Q: The target is the ribosomal silencing factor RsfS from Alphaproteobacteria: MNKDYSIKLKDEILSLLDNEKAEDIACIDLAGKTEIADFMIVASGLNKRHVATLGDKVGIHFKDNYEKLPTIEGLASSEWVLVDLFDVIVHIFQPHVREYYKLEQLWNIPLVREEQ

The starting minibinder is: QREERLEELVDAVLNIFGEFRRKLRETEEGWTEDEVREMRSRLQEVFEALAPDLSEETREEIVQQLVEAMTGRPGGFKGLIALLIDIMKLLARQ

The two are predicted to dock like this:
Amino acid sequence: MNKDYSIKLKDEILSLLDNEKAEDIACIDLAGKTEIADFMIVASGLNKRHVATLGDKVGIHFKDNYEKLPTIEGLASSEWVLVDLFDVIVHIFQPHVREYYKLEQLWNIPLVREEQ
Amino acid sequence: QREERLEELVDAVLNIFGEFRRKLRETEEGWTEDEVREMRSRLQEVFEALAPDLSEETREEIVQQLVEAMTGRPGGFKGLIALLIDIMKLLARQ
């Protein structure tokens, strides 16, 4: 049930970002890697204005459909906007900032042992 | 081996943050002094174990910055991630 909630939310955000033409959308399943959230989503916007719009729309979607206020960080500069949806964390970057931080590499590197 | 320690360090710091962030969501109030003290102590232990080449002074500075980022309201999460990445880059050059 809790897992189904996070999957539904993650899929809604991925669809929203795609519909709003975010680029290079990546989703990282954090199960077994960290306790901060269930999913992390990373995407690029074309410019500062697009990054801000993406962040705002993600936040509005969550507020309207889940009746909770998200925390949104970084809107003023809009080089890197973080939208904290509790179980899903969304990062929206300008591409050069994304290349500097390389956030998806933090959790795509095998940090824990897993058998397949 | 050094790369494995850096990965363990990142994982440990983020798990500490995740644990405290879950508690904060449940309590509605800010951080207690005991919670901040516990957070600092656990971070000190992590860096002593996984980044032993740091001087005590540098470790204390890094831990204090992490505590400040973790306890910031609102907007501490982005700062924490940025700081952690900068720490990783620093330690990888060692």

How does it sit?

A: Every structure and binding effect described here comes from computation rather than experiment. Binder helix 1 runs past target I109, W107, E35 and F86, with its R21 forming a salt bridge to target D84. Binder helix 4 lies against target strand residues E73, W80, L82 and I89 and reaches Y100, Y101, L103 and L106. Substitutions always refer to the binder, and each round is compared with the parent sequence, the best design so far.

Q: Round one is E7I/A82V/D86M/M88F. E7, in helix 1, packs on target I109. In helix 4, A82 meets target Y101, D86 hydrogen-bonds to Y100 and M88 touches L106. What happens?

A: Computed binding stays about level, and the parent is kept. V82 adds target W80, but I7 only grazes P110 and L111, and M86 and F88 find no steady partner. Gains and losses may cancel.

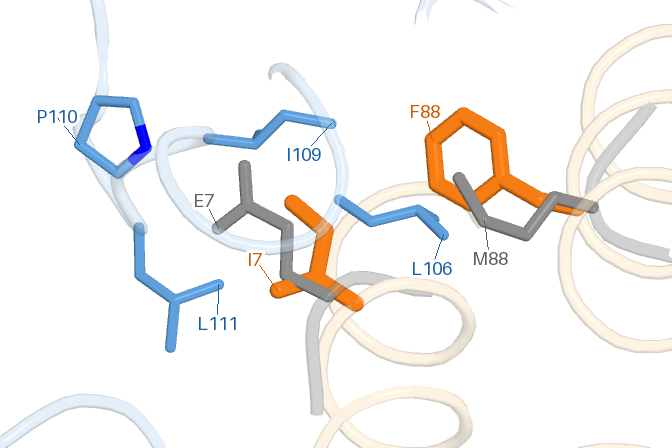
E7I and M88F near target L106, I109, P110 and L111, with old side chains gray, new ones orange and target residues blue. In every panel, a dashed line is a polar contact in that particular model; the text goes by what most predictions agree on, which may be fewer bonds.

Q: What about R21D/I81V? Besides its salt bridge, R21 hydrogen-bonds to the backbone of target I36 and F86, while I81 rests on target W80 and L103.

A: Predicted affinity decreases sharply, with no reliable pose. Aspartate probably cannot replace arginine's hydrogen bonds and would put negative charge near target D84, though the smaller valine could also contribute.

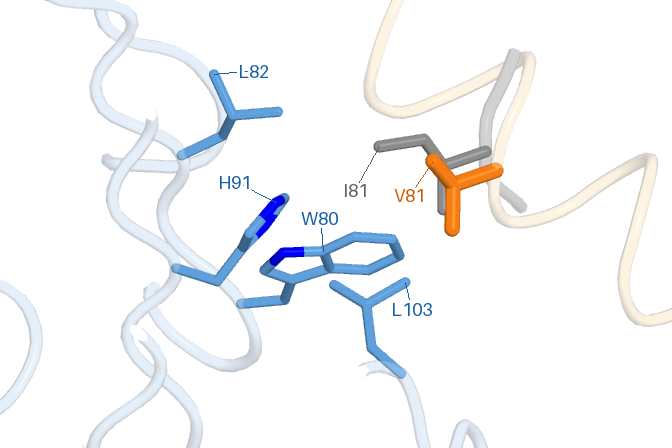
I81V with target W80, L82, H91 and L103.

Q: L14E/G18I/R21K/R25K is all in helix 1. L14 packs on target W107, G18 skims E35 and I36, R21 holds D84 and the backbone, and R25 leans on F86.

A: Computed binding goes down, and the binder's placement becomes uncertain. Glutamate likely suits the tryptophan face poorly, and lysine keeps arginine's charge without its spread of hydrogen-bond donors. The four effects cannot be separated.

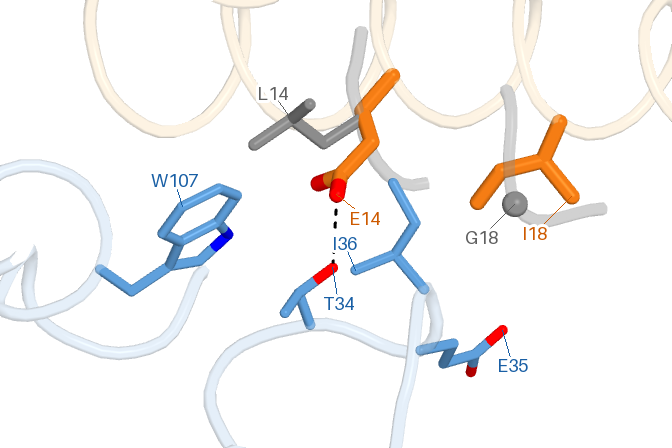
L14E and G18I beside target T34, E35, I36 and W107.

Q: L14K/R21M/R25K/P74R revisits three of those contacts and changes loop residue P74, which brushes target T71. How does it fare?

A: It is predicted to impair binding severely, again leaving no dependable pose. Methionine cannot form the salt bridge, and position 14 again puts a charge on a hydrophobic contact. Either could matter.

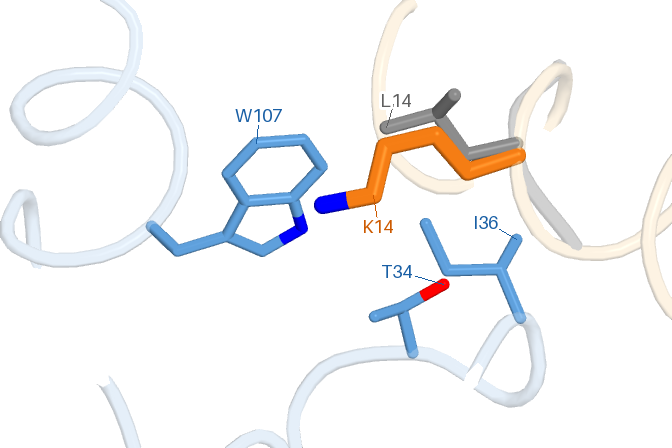
L14K, laid onto the earlier design's pose, with target T34, I36 and W107.

Q: And K78Q/I81F? K78 packs on target E73, G74, W80 and L82 and makes hydrogen bonds involving the backbone at E73 and W80. I81 touches W80 and L103.

A: Predicted affinity increases, and this becomes the parent sequence. Q78 keeps the hydrogen bonds and all the packing except target G74. F81 adds target I36, M40, L82, H91 and L106. The ring seems to fill a largely hydrophobic pocket that isoleucine only entered, although neither substitution appears alone.

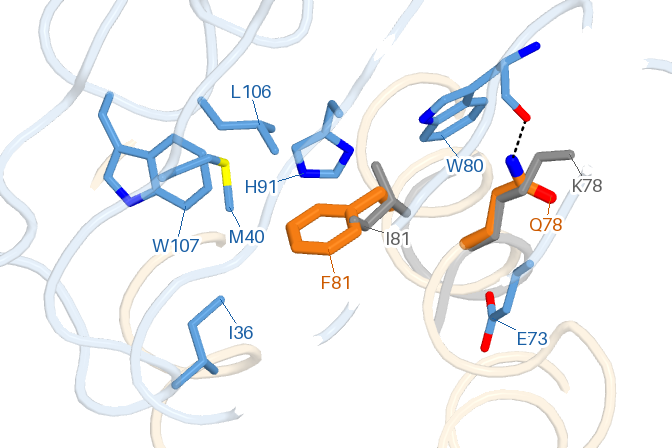
I81F and K78Q among target I36, M40, E73, W80, H91, L106 and W107.

Q: Next comes F81V/M88F/K89A/R93Q, in helix 4. F81 occupies that pocket, M88 meets target L106, K89 grazes Y100, and R93 has no steady partner.

A: Computed binding goes down steeply. V81 retains only target W80, F88 still touches L106, and A89 and Q93 make no lasting contact. The emptied pocket is the likeliest cause.

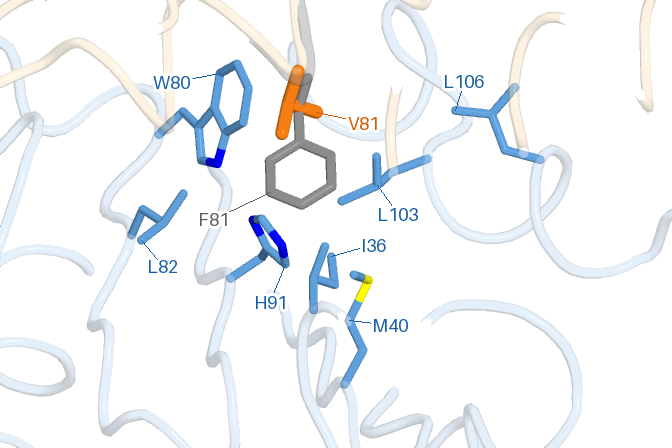
F81V with target I36, M40, W80, L82, H91, L103 and L106.

Q: What does L6I/L84D do? L6, in helix 1, has no steady target contact, and L84, in helix 4, just reaches target L106.

A: The pair is predicted to impair binding. The new residues' contacts are much the same, so they explain little, but binder F81 loses target L103. A charge beside this hydrophobic patch may unsettle the packing.

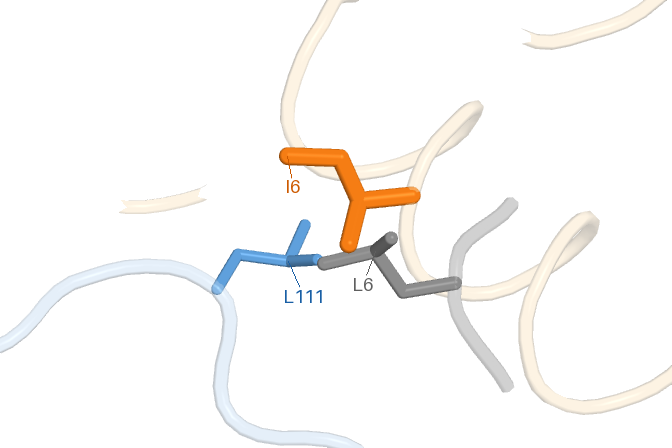
L6I with target L111.

Q: In R22V/M88H, helix 1 residue R22 currently bonds to target E35 through both a salt bridge and the backbone, and M88 packs on target L106. What follows?

A: Predicted affinity is essentially unchanged, so the parent stays. V22 loses target E35, while H88 keeps L106 and hydrogen-bonds to the Q105 backbone. Elsewhere, binder E7 and D11 gain target K33, while binder R21 and F81 shed some contacts. R22 looks dispensable, at least in this combination.

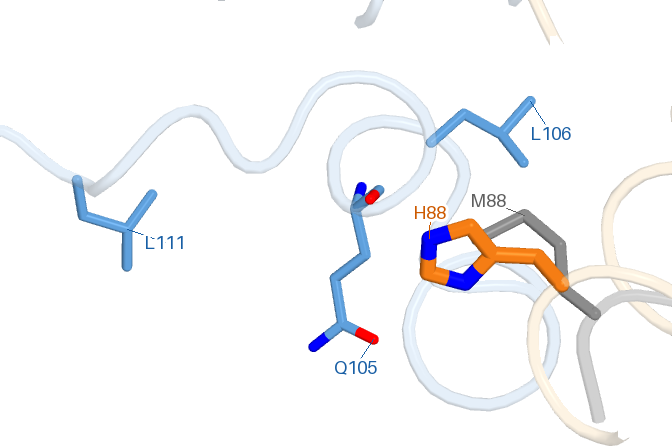
M88H beside target Q105, L106 and L111.

Q: How about N15D/G18A in helix 1? N15 hydrogen-bonds to target T34 and the E35 backbone, and G18 hardly reaches E35 and I36.

A: Computed binding goes up, and both are carried forward. D15 keeps those bonds and packs on target T34, while A18 settles against E35 and I36. Binder D11 also gains target K33 and W107. Alanine plausibly closes a small gap and steadies the helix, but its share is not isolated.

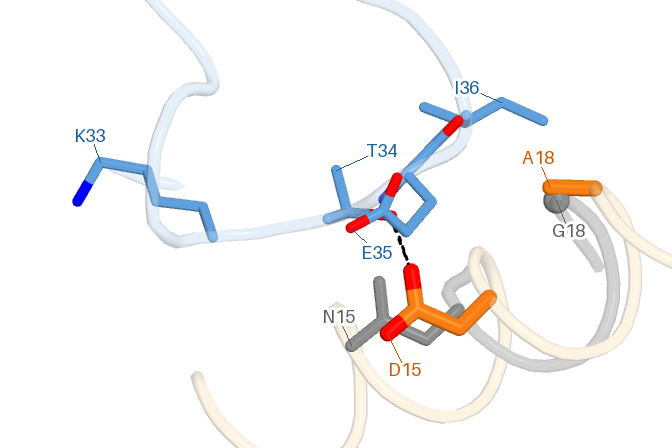
N15D and G18A along target K33, T34, E35 and I36.

Q: Then there is E3I/E7D/D11W/A82F. In helix 1, E3 packs on target L111, E7 pairs with K33, and D11 touches K33 and T34 and hydrogen-bonds to W107. A82 meets target W80 and Y101.

A: Predicted affinity decreases greatly. I3 grazes target I109, and D7 packs there without the salt bridge. W11 and F82 keep their predecessors' neighbors, but the hydrogen bond to target W107 disappears. Binder L14 and Q78 each lose a contact too, suggesting that the large rings nudge the helices out of place.

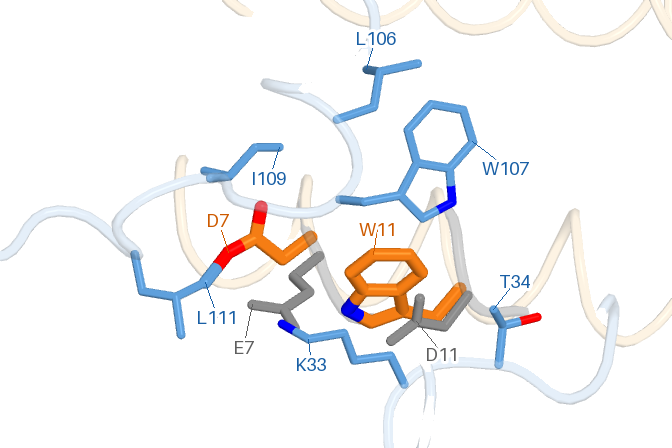
D11W and E7D with target K33, T34, L106, W107, I109 and L111.

Q: What of E3L/R21E? E3 lies on target L111, and R21 bonds to target D84 and the I36 backbone.

A: Computed binding goes down a long way, and no convincing pose emerges. Repulsion from target D84 is a reasonable guess. Every variant replacing R21 has fared worse, though always with other substitutions present.

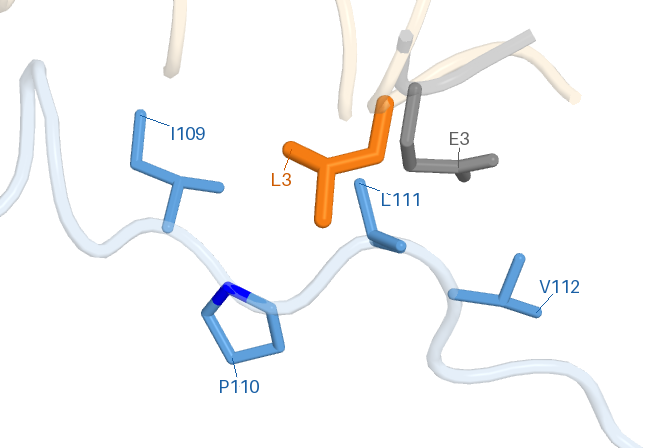
E3L, laid onto the earlier design's pose, near target I109, P110, L111 and V112.

Q: F81V/I85R changes the pocket residue F81 and I85, one helical turn away, which packs on target L103 and L106. The result?

A: A large decrease in predicted affinity, with the pose unresolved. Valine probably underfills the pocket, while arginine would bring a charge against two leucines.

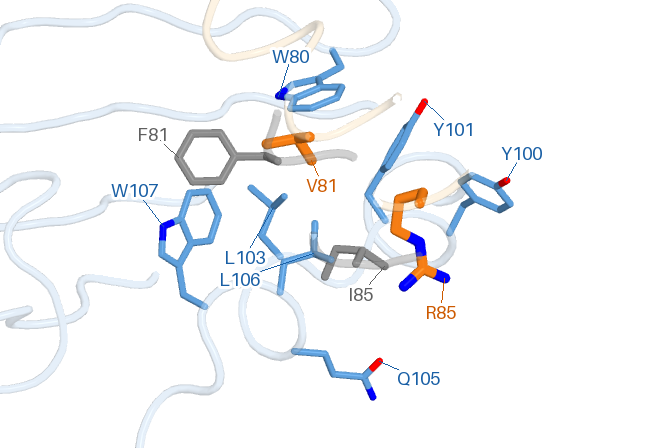
F81V and I85R with target W80, Y100, Y101, L103, Q105, L106 and W107.

Q: Consider E4A/R25L/F81H/L84F. E4, in helix 1, has no steady partner, R25 packs on target F86, F81 fills the pocket, and L84 skims target L106.

A: This is predicted to impair binding heavily, and the model finds no trustworthy placement. Histidine is smaller and more polar than phenylalanine, so a ring alone may not satisfy the pocket. The other three could share the blame.

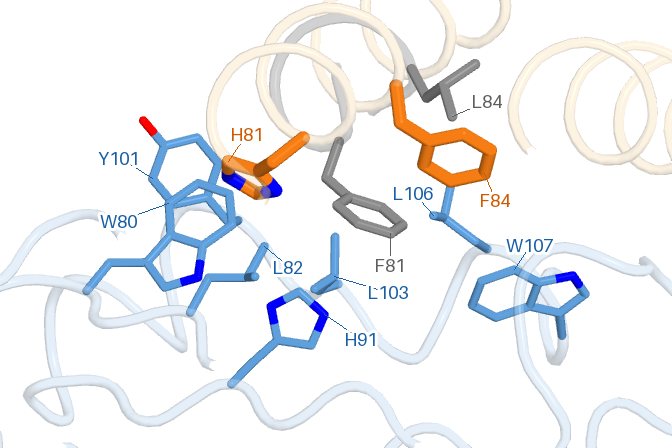
F81H and L84F, laid onto the earlier design's pose, with target W80, L82, H91, Y101, L103, L106 and W107.

Q: What happens with E7A/D11S? E7 has its salt bridge to target K33, and D11 contacts K33, T34 and W107.

A: Predicted affinity increases, giving a new parent sequence. A7 packs on target W107, and S11 hydrogen-bonds to both W107 and the K33 backbone. Binder A92 also gains target L111 and a backbone hydrogen bond with V112. Small side chains may let the target's loops draw closer, outweighing the lost salt bridge.

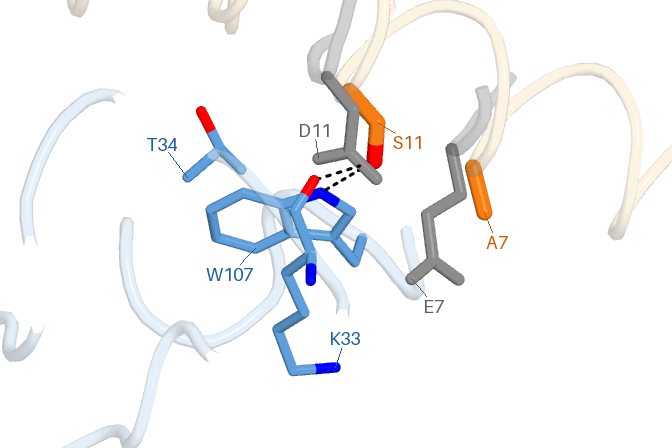
D11S and E7A beside target K33, T34 and W107.

Q: And F17Y/E28G/F77M/D86E? F17, in helix 1, packs on target I36, and loop residue E28 has no steady contact. In helix 4, F77 covers target I36, L82, D84 and I89 with a backbone bond to E73, and D86 grazes Y100.

A: The set is predicted to improve binding and joins the parent. Y17 keeps target I36, M77 keeps all its predecessor's contacts except I36, and G28 stays clear. E86 hydrogen-bonds to target Y100, perhaps helped by its longer reach, but no single substitution can take the credit.

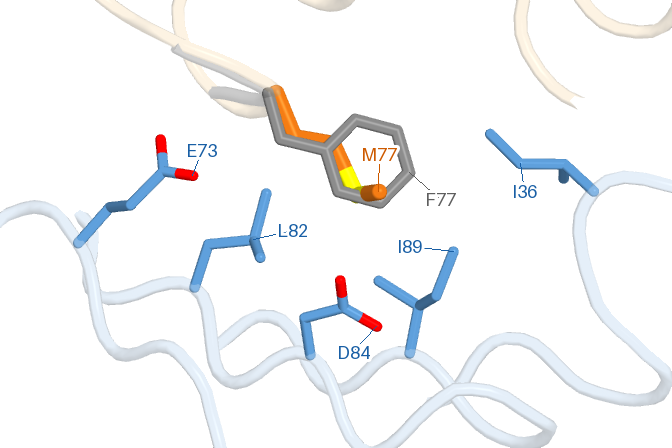
F77M with target I36, E73, L82, D84 and I89.

Q: How does A7L/R25I do? A7 sits against target W107, and R25 against target F86.

A: Computed binding goes down. Both new residues keep those partners, but binder S11 loses its bond to target W107, and binder R2 and L84 lose target L111 and L106 respectively. Leucine may crowd the tryptophan, though an effect of I25 cannot be excluded.

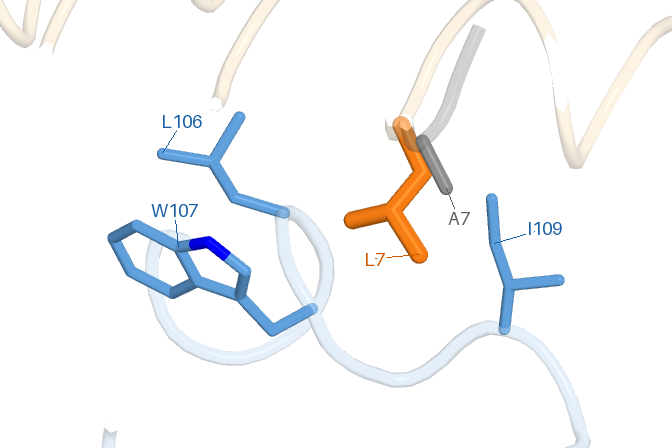
A7L near target L106, W107 and I109.

Q: What about Q78E/K89P? Q78 packs on target E73, W80 and L82, with hydrogen bonds involving the backbone at E73 and W80. K89 now bonds to the backbone of target Y100.

A: Predicted affinity decreases. E78 loses the bond to target W80 and places negative charge near E73. P89 makes no steady contact, and proline likely distorts helix 4, which would fit binder L84, E86 and A92 all losing interactions.

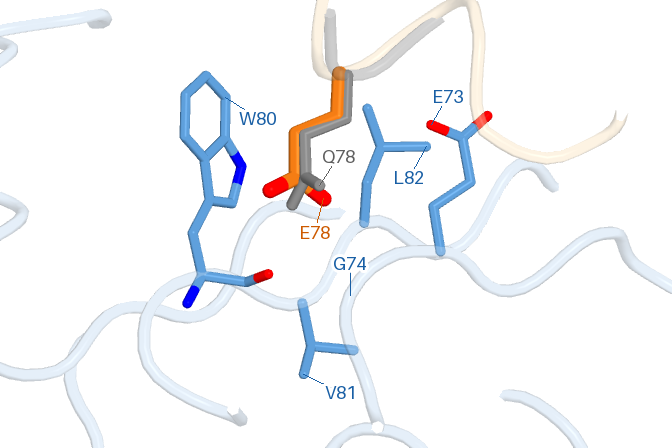
Q78E with target E73, G74, W80, V81 and L82.

Q: Which design comes out best overall?

A: The one carrying E7A/D11S/N15D/F17Y/G18A/E28G/F77M/K78Q/I81F/D86E. Its modelled interface is confident, and its predicted binding is far better than the starting design's.

Its sequence is: QREERLAELVSAVLDIYAEFRRKLRETGEGWTEDEVREMRSRLQEVFEALAPDLSEETREEIVQQLVEAMTGRPGGMQGLFALLIEIMKLLARQ

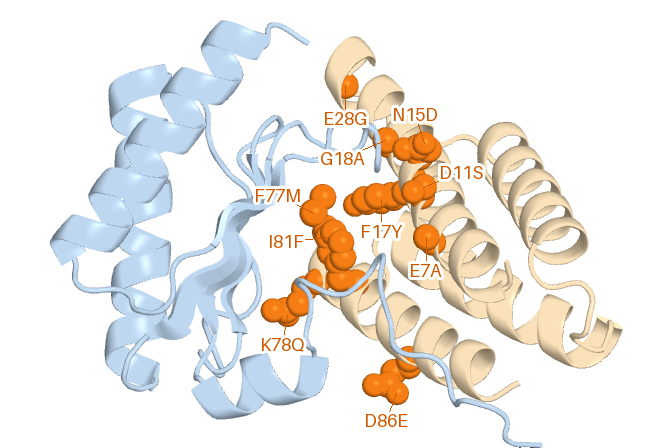
The final complex, with the target pale blue, the binder pale orange and side chains that differ from the start as orange spheres.

Q: What does this target want from a binder?

A: On helix 4, the predictions favor phenylalanine at 81 in the pocket lined by target M40, W80, L82, H91, L103 and L106, with hydrophobic support at binder 77, 84 and 85. Glutamine suits 78, beside target E73 and W80, and glutamate at 86 and lysine at 89 can hydrogen-bond to target Y100.

On helix 1, they favor arginine at 21 for target D84 and the nearby backbone, and leucine at 14 against target W107. Small residues suit 7, 11 and 18, with serine at 11 and aspartate at 15 hydrogen-bonding along the target's K33 to E35 loop.

Since the substitutions came in groups, the warnings are inferences. The predictions argue against replacing R21, a smaller or polar residue at 81, charge at 14, 84 or 85, bulk at 7 or 11, an acid at 78 and proline within helix 4.